The surface that this nanobody covered was a set of short strands and their neighbouring loops, where basic side chains lay beside a leucine and a tryptophan. It belonged to a PD(D/E)XK endonuclease domain-containing protein from an Anaerolineae bacterium. All structures were computed, and every effect on binding was a judgement from a predicted interface, never a measurement.

The target sequence was: MDHERDKDDPLYWQMRQETDEFLRRQRWWWAHYQNSTLKNKRQIESQQLSHQAEQVVDALIRQMGYRTQTTTHKCPFDLWVQDEAGRAVKVEVKISRFHRLKKGGGRYQCDVRHHDQADLLVFIARNGQDWPFVIPMNHIEPRRNIAIWSFHPEAYGGQWARYLEAWEHLHQAIEAAAERPWQLRLL

The starting nanobody was: DVQLVESGGGLVNPGGSLRLSCAASGRTSDIVASGWFRQAPGKEREFVVAIDDDGFTDDAVSLEGRFTISRDNAKNTVYLQINSLRPEDTAVYYCASWVPRPGGFDLTLANVDYWGQGTLVTVSS

A model of the two together, with the target as the first chain:
Amino acid sequence: MDHERDKDDPLYWQMRQETDEFLRRQRWWWAHYQNSTLKNKRQIESQQLSHQAEQVVDALIRQMGYRTQTTTHKCPFDLWVQDEAGRAVKVEVKISRFHRLKKGGGRYQCDVRHHDQADLLVFIARNGQDWPFVIPMNHIEPRRNIAIWSFHPEAYGGQWARYLEAWEHLHQAIEAAAERPWQLRLL
Amino acid sequence: DVQLVESGGGLVNPGGSLRLSCAASGRTSDIVASGWFRQAPGKEREFVVAIDDDGFTDDAVSLEGRFTISRDNAKNTVYLQINSLRPEDTAVYYCASWVPRPGGFDLTLANVDYWGQGTLVTVSS
């Protein structure tokens, strides 16, 4: 059934609105980037990468049947994730491209300081596709960084390897979570 | 070829601290990362901590931040500072180094390129 041709279908207008917003966001990022100093260009690129990561994780989690809310203002985590019963968890999203060393090799890395306000970390290693590591925050001791020391996250064998696509940690966190009313929109 | 020599092991009381040294010689310019593993009696050798050529450090989460690596480039030496020692920290501590590989590497036992002979740390119970 072709929903894109039926303007009486509410799904058509929702998909069009989402597409228009994505395109507006892409144009804004590129215009802002082109008009910035070199130093500011690195910050704009980082903000765009973080926003893309949140969208990817949001879409993955919604495909699992959960409801999500993106946080919007000074919130110390990126997503609320909630099931039908109203049990909710706080998710932080991080993303890294491969950081190359001068002598060769490298790592994906993220800064995990100040994330004690989230229940779960989803860390994306990006190398042409996205490789989510799903890590309960209480499995992360107070530390500065997490690092994946392989260009190929799918073949990585280090201490974080068991978290690759480990969405069972999200499900377990939801099952243990307190209920939250959906009536409030978070900033 | 790289040679690694550990020193500084010994007997310590629980709650104490110890600093291990690992002096590198030979083709040390090929080293892209250096680190420490340990092997307790009857257990497999496990990752402790590493430092790369940029000074970025990584440590095993199970050690609760009690283990700190540092480097003195003038002496081609890395150090392992162990704090708040516990009886379960009793092990032979091995210095390790990695050289560059196409496609990267991970900080695992299988990917270590050079090993030291090990130094024994005993924490009395």

Both chains were numbered sequentially, without an antibody numbering scheme, and all mutations were in the binder. Its CDR1 lay against target Lys103, its CDR2 stretched from there across the strands to target Arg143, and its CDR3 met target Gly105 and Trp149. Each mutant was made from the best design so far and compared with it.

The first mutant was Asp106→Ala, in CDR3, where the aspartate formed a backbone-to-backbone hydrogen bond with target Trp149. This was expected to hurt binding badly, and no reliable bound structure emerged. Alanine has the same backbone groups, so the aspartate side chain probably contributed something more, perhaps by holding the loop in shape.

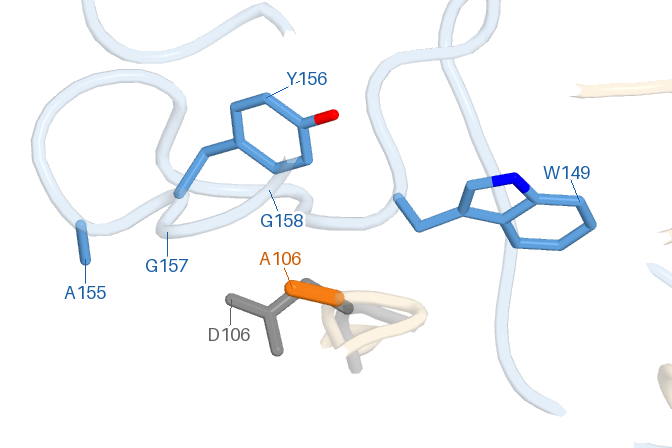
Asp106→Ala near target Trp149 and Tyr156, with the old side chain in gray, the new one in orange and target residues in blue. Dashes in these pictures mark polar contacts in a single prediction; the discussion ignores those that don't recur across predictions.

Next came Phe56→Asp in CDR2, where the ring rested on target Arg107, Gln109, Asn145, Ala147 and Trp149. The change was expected to hurt severely, and the nanobody could not be placed with confidence. An acid near an arginine may look attractive, but it probably could not replace the broad, nonpolar face of the ring.

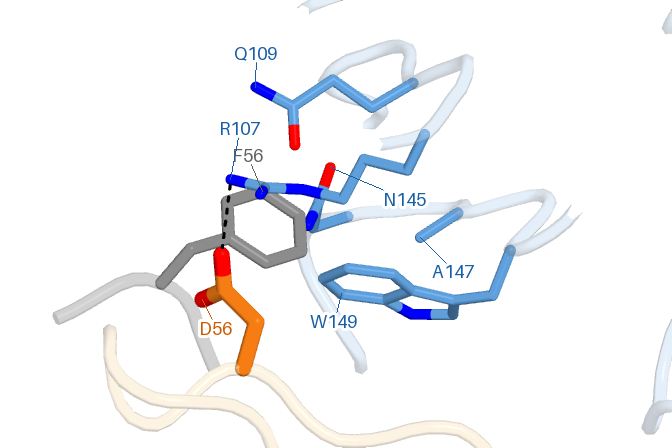
Phe56→Asp among target Arg107, Gln109, Asn145, Ala147 and Trp149.

Phe56→Tyr added just a hydroxyl to that same ring. It too was expected to hurt a great deal, leaving no trustworthy arrangement of the complex. Aromatic character was apparently not enough, and the site may have lacked room or a hydrogen-bonding partner for the hydroxyl.

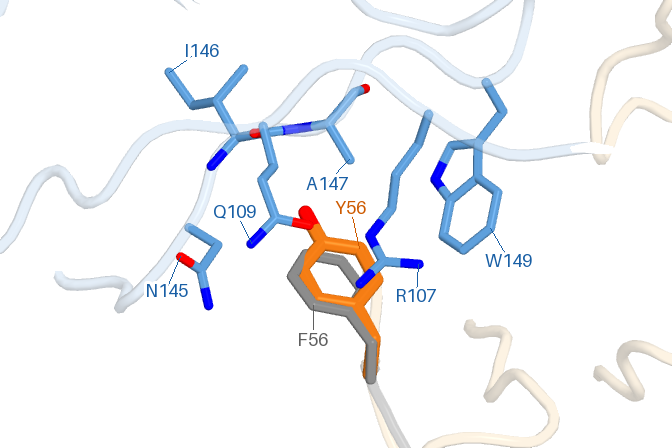
Phe56→Tyr, laid onto the earlier design's pose, with target Arg107, Asn145, Ala147 and Trp149.

Asp53→Trp/Phe105→Ile changed two loops. Asp53 in CDR2 had formed a salt bridge with target Lys103, and Phe105 in CDR3 had packed against target Gly105 and Trp149. Together the mutations were expected to hurt. Trp53 still lay against the lysine but could not pair with its charge, while Ile105 only grazed the target. Binder Phe56 also lost target Trp149, and binder Asp58 and Asp59 switched from target Arg143 to Arg144. Either mutation could have been responsible.

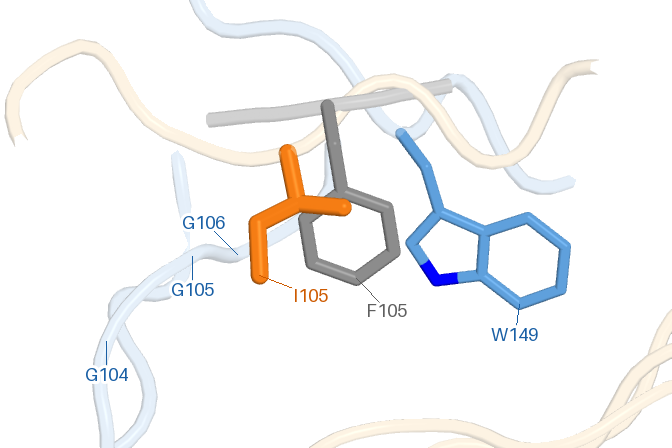
Phe105→Ile beside target Gly105, Gly106 and Trp149.

In Asp52→Ser/Pro100→Thr, the CDR2 aspartate had touched target Leu101 and Trp149 and formed a salt bridge with Arg107, while the CDR3 proline had rested on target Lys103 and Gly104. This pair was expected to help, and it became the best design so far. Ser52 kept only the tryptophan contact, and Thr100 scarcely reached the lysine. Binder Asp59 and Val61 gained contacts with target Arg144, whereas binder Val32 left target Leu101 and binder Asp58 lost its salt bridge to target Arg143 and its packing on Trp149. This mutant alone could not show which mutation brought the benefit.

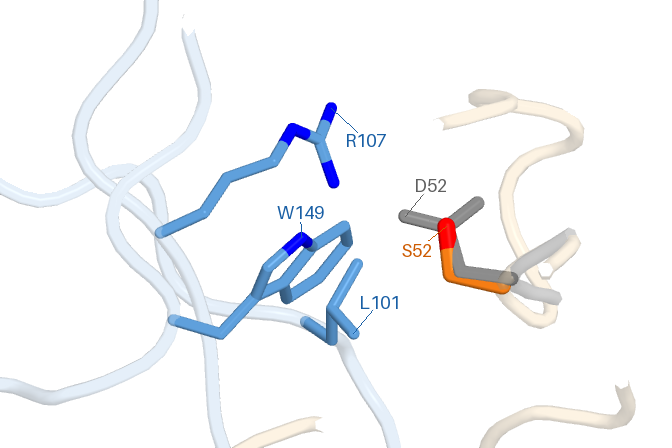
Asp52→Ser with target Leu101, Arg107 and Trp149.

Asp106→Ala was then tried on this new background, where the backbone bond to target Trp149 was still present. Once more it was expected to hurt badly, and the prediction settled on no convincing complex. The apparent need for the aspartate therefore held in both designs.

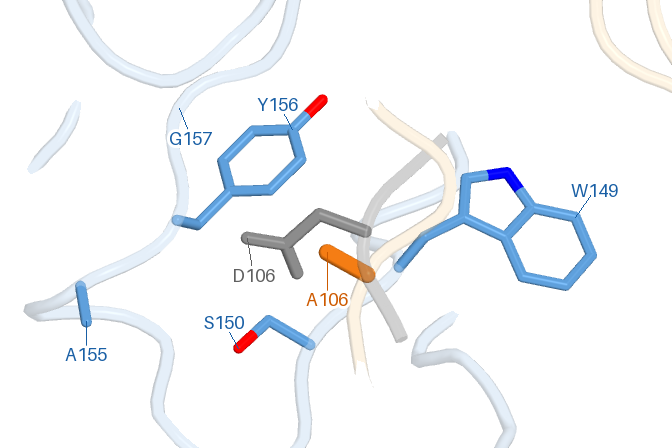
Asp106→Ala, laid onto the earlier design's pose, near target Trp149, Tyr156 and Gly157.

Thr100→Pro reversed one earlier mutation, at a position then in only faint contact with target Lys103. The reversal was expected to help, and it was carried forward. Proline packed against the lysine again, and binder Val32 regained target Leu101, possibly because the rigid ring steadied CDR3 and its surroundings.

The best design so far now differed from the start only by Asp52→Ser, which isolated the serine as the useful change. A small neutral residue may have relieved the crowding of negative charges in CDR2, and binder Asp54 now supplied a salt bridge to target Arg107. In this design binder Asp106 also touched target Tyr156 and hydrogen-bonded to the backbone of Gly157, suggesting a job that alanine could not do.

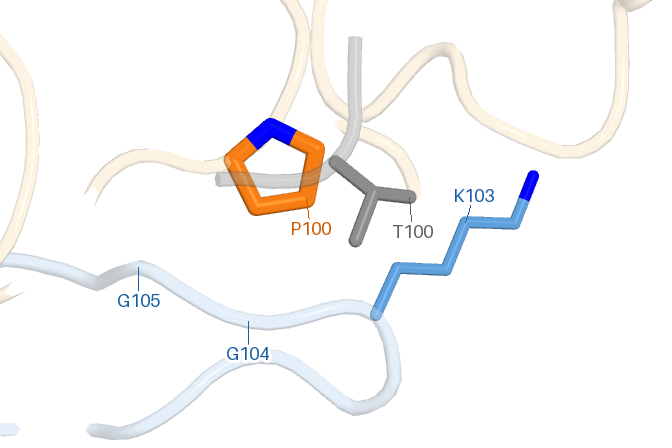
Thr100→Pro beside target Lys103, Gly104 and Gly105.

Ile31→Thr/Phe56→Trp combined a CDR1 position, whose backbone hydrogen-bonded to target Lys103, with the ring that lay over the target's strands. The combination was expected to hurt substantially. Thr31 lost the hydrogen bond and only brushed the lysine, while Trp56 kept most of the old contacts but lost target Ala147. The larger ring may have sat less snugly, though the two effects could not be separated.

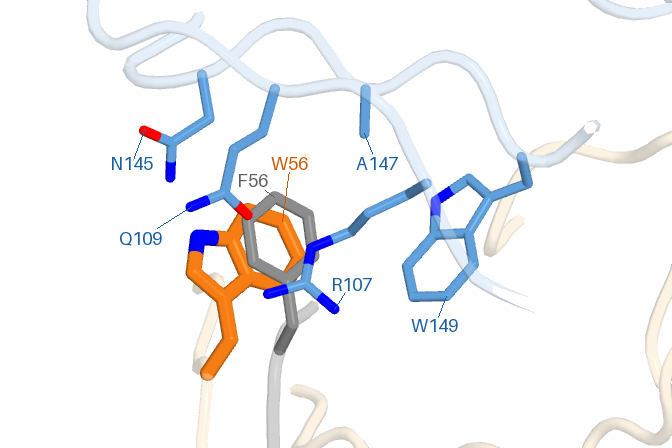
Phe56→Trp against target Arg107, Gln109, Asn145, Ala147 and Trp149.

Phe56→Thr put a small, branched, polar residue on the patch between target Arg107 and Trp149 that the ring had covered. It was expected to hurt heavily, and no dependable binding position was found. Like aspartate, threonine probably left too much of that surface uncovered.

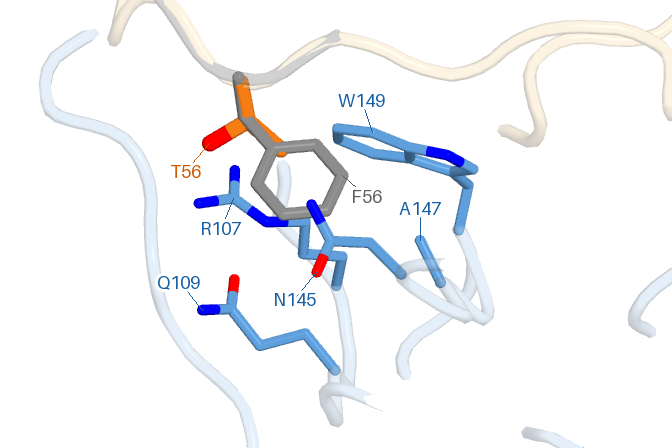
Phe56→Thr, laid onto the earlier design's pose, with target Arg107, Ala147 and Trp149.

Ser52→Gly removed the CDR2 side chain that packed against target Trp149. That was expected to hurt considerably. Glycine hardly met the tryptophan, and new hydrogen bonds from binder Asp58 to target Gln159 and from binder Asp106 to target Ser150 did not compensate. The position seemed to need some side chain, whether to touch the ring or to limit the loop's flexibility.

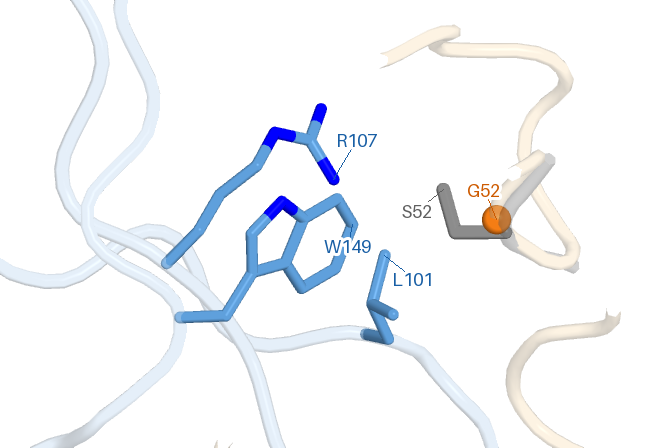
Ser52→Gly with target Leu101, Arg107 and Trp149.

Val32→Ile/Asp53→Glu lengthened two side chains by one carbon each. Val32 in CDR1 had packed on target Leu101 and Lys103, and Asp53 had paired with that lysine. Modest as they looked, these mutations were expected to hurt greatly. Ile32 lay against target Trp149 instead, and Glu53 gave up the salt bridge for contact with target Leu101 and a hydrogen bond to the backbone of Lys102. Binder Phe105 lost target Gly105, and binder Asp106 lost target Tyr156 and Gly157. The extra length may have shifted the whole fit, but neither mutation was tested alone.

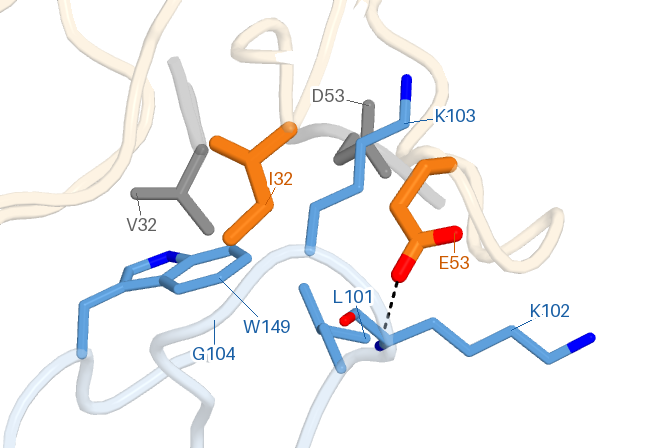
Val32→Ile/Asp53→Glu near target Leu101, Lys102, Lys103 and Trp149.

Asp54→Tyr replaced a CDR2 residue that hydrogen-bonded to target His99, touched Leu101 and formed the salt bridge with Arg107. Here the mutation was expected to hurt sharply, with no credible complex predicted. A bulky neutral ring could not pair with the arginine's charge and may not have fitted in the space.

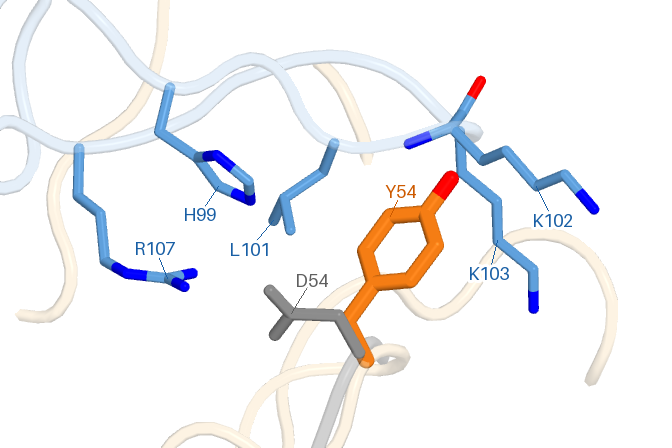
Asp54→Tyr, laid onto the earlier design's pose, with target His99, Leu101 and Arg107.

Leu107→Ile moved the branch point of a CDR3 side chain that leaned on target Trp149. Even this was expected to hurt a lot. Isoleucine still packed on the tryptophan, and the one loss was between binder Val61, in the framework, and target Arg144. The contacts did not explain so large an effect.

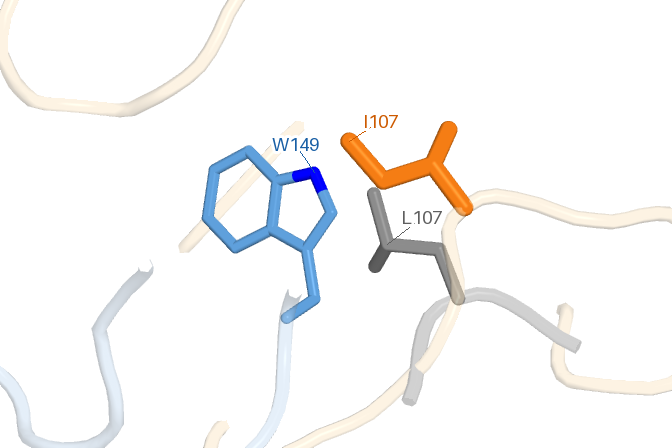
Leu107→Ile against target Trp149.

Phe56→Thr/Gly104→Tyr removed the ring from the target's strands and added one in CDR3, where the glycine had just skimmed target Gly105. The mutant was expected to hurt binding severely and gave no reliable pose. Since Thr56 alone had done the same, this showed only that Tyr104 did not rescue it.

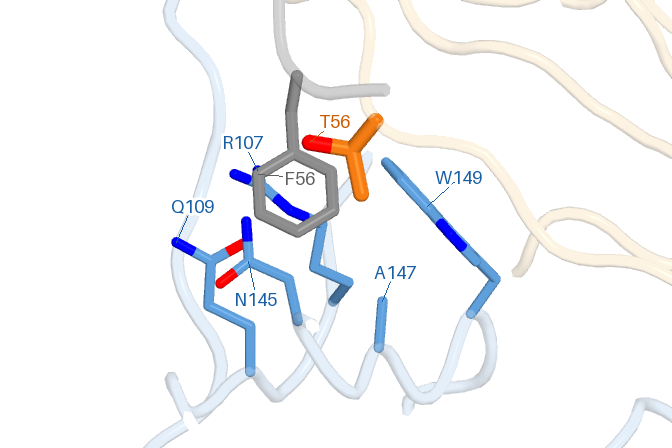
Phe56→Thr among target Arg107, Gln109, Asn145, Ala147 and Trp149.

Phe56→Tyr/Phe105→Leu altered both the CDR2 ring over the strands and the CDR3 ring, which by now packed on target Leu101, Gly105 and Trp149. These mutations were also expected to hurt badly, and the placement of the nanobody was again uncertain. Tyr56 had been enough to cause that in the starting design, so the leucine could not be judged.

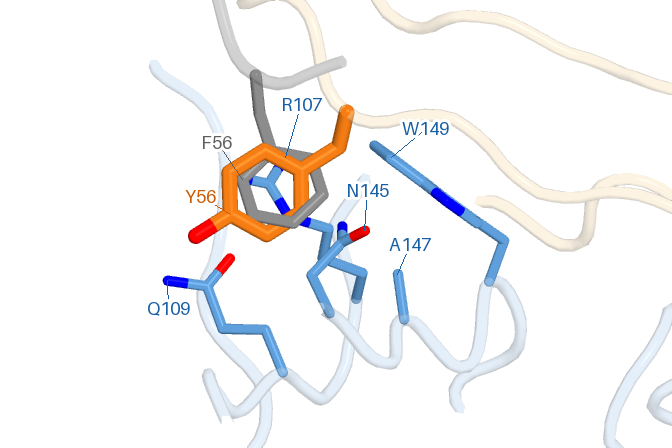
Phe56→Tyr with target Arg107, Gln109, Asn145, Ala147 and Trp149.

Ile31→Thr was also tried by itself, at the CDR1 residue whose backbone bonded to target Lys103. It was expected to hurt markedly. That bond survived, but binder Asp58 lost its hydrogen bond to target Trp149, binder Pro100 came away from target Lys103, and binder Asp106 lost its bond to target Gly157. Such scattered losses suggested that the isoleucine helped position the loops. The result also meant that Trp56 could not be blamed on the evidence of the earlier double mutant.

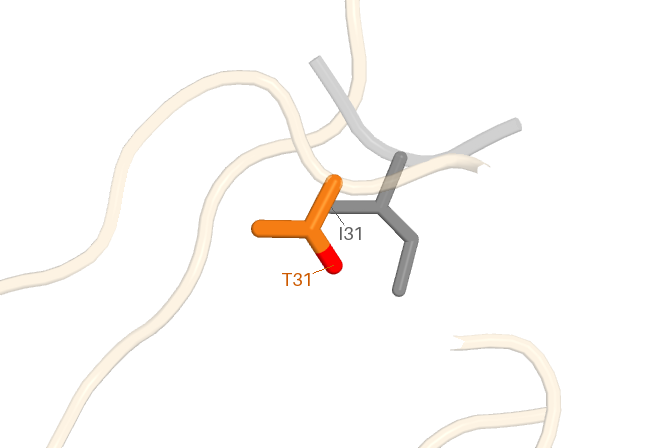
Ile31→Thr, with no target residue close enough to be drawn.

The best design overall was the one carrying only Asp52→Ser. Its predicted binding was far better than that of the start, although its interface was modelled with only moderate confidence.

Its sequence was: DVQLVESGGGLVNPGGSLRLSCAASGRTSDIVASGWFRQAPGKEREFVVAISDDGFTDDAVSLEGRFTISRDNAKNTVYLQINSLRPEDTAVYYCASWVPRPGGFDLTLANVDYWGQGTLVTVSS

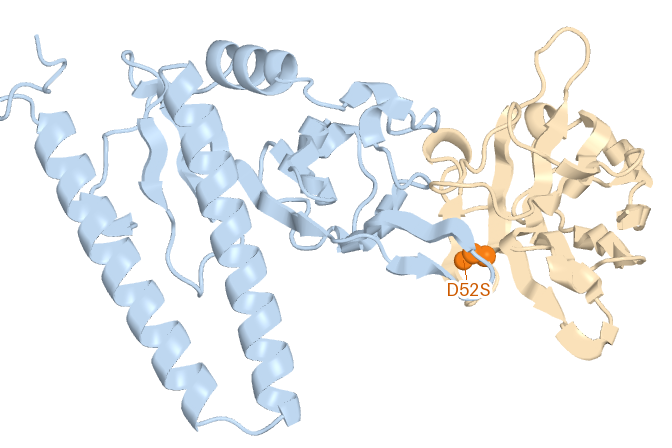
The final complex, with the target in pale blue, the binder in pale orange and the changed side chain, Ser52, as orange spheres.

Taken together, the predictions favored a binder that surrounded target Trp149 and met the nearby basic residues with well-placed acids. The clearest preference was for phenylalanine at binder position 56, where aspartate, threonine and even tyrosine were expected to hurt. Serine was favored at 52 over both aspartate and glycine, and leucine at 107 over isoleucine. Aspartate was preferred at 54, facing target His99 and Arg107, and at 106, beside target Trp149 and Gly157. Near target Lys103, the predictions favored Ile31 and Pro100 over threonine.

The case for keeping binder Val32, Asp53 and Phe105 rested on double mutants, while binder Asp58, Asp59 and Val61 contacted target Arg144 but were never varied. The changes to avoid were those that shrank or extended the ring at 56, removed the acid at 54 or 106, or left position 52 with no side chain. On this surface, even chemically similar replacements often carried a large predicted cost.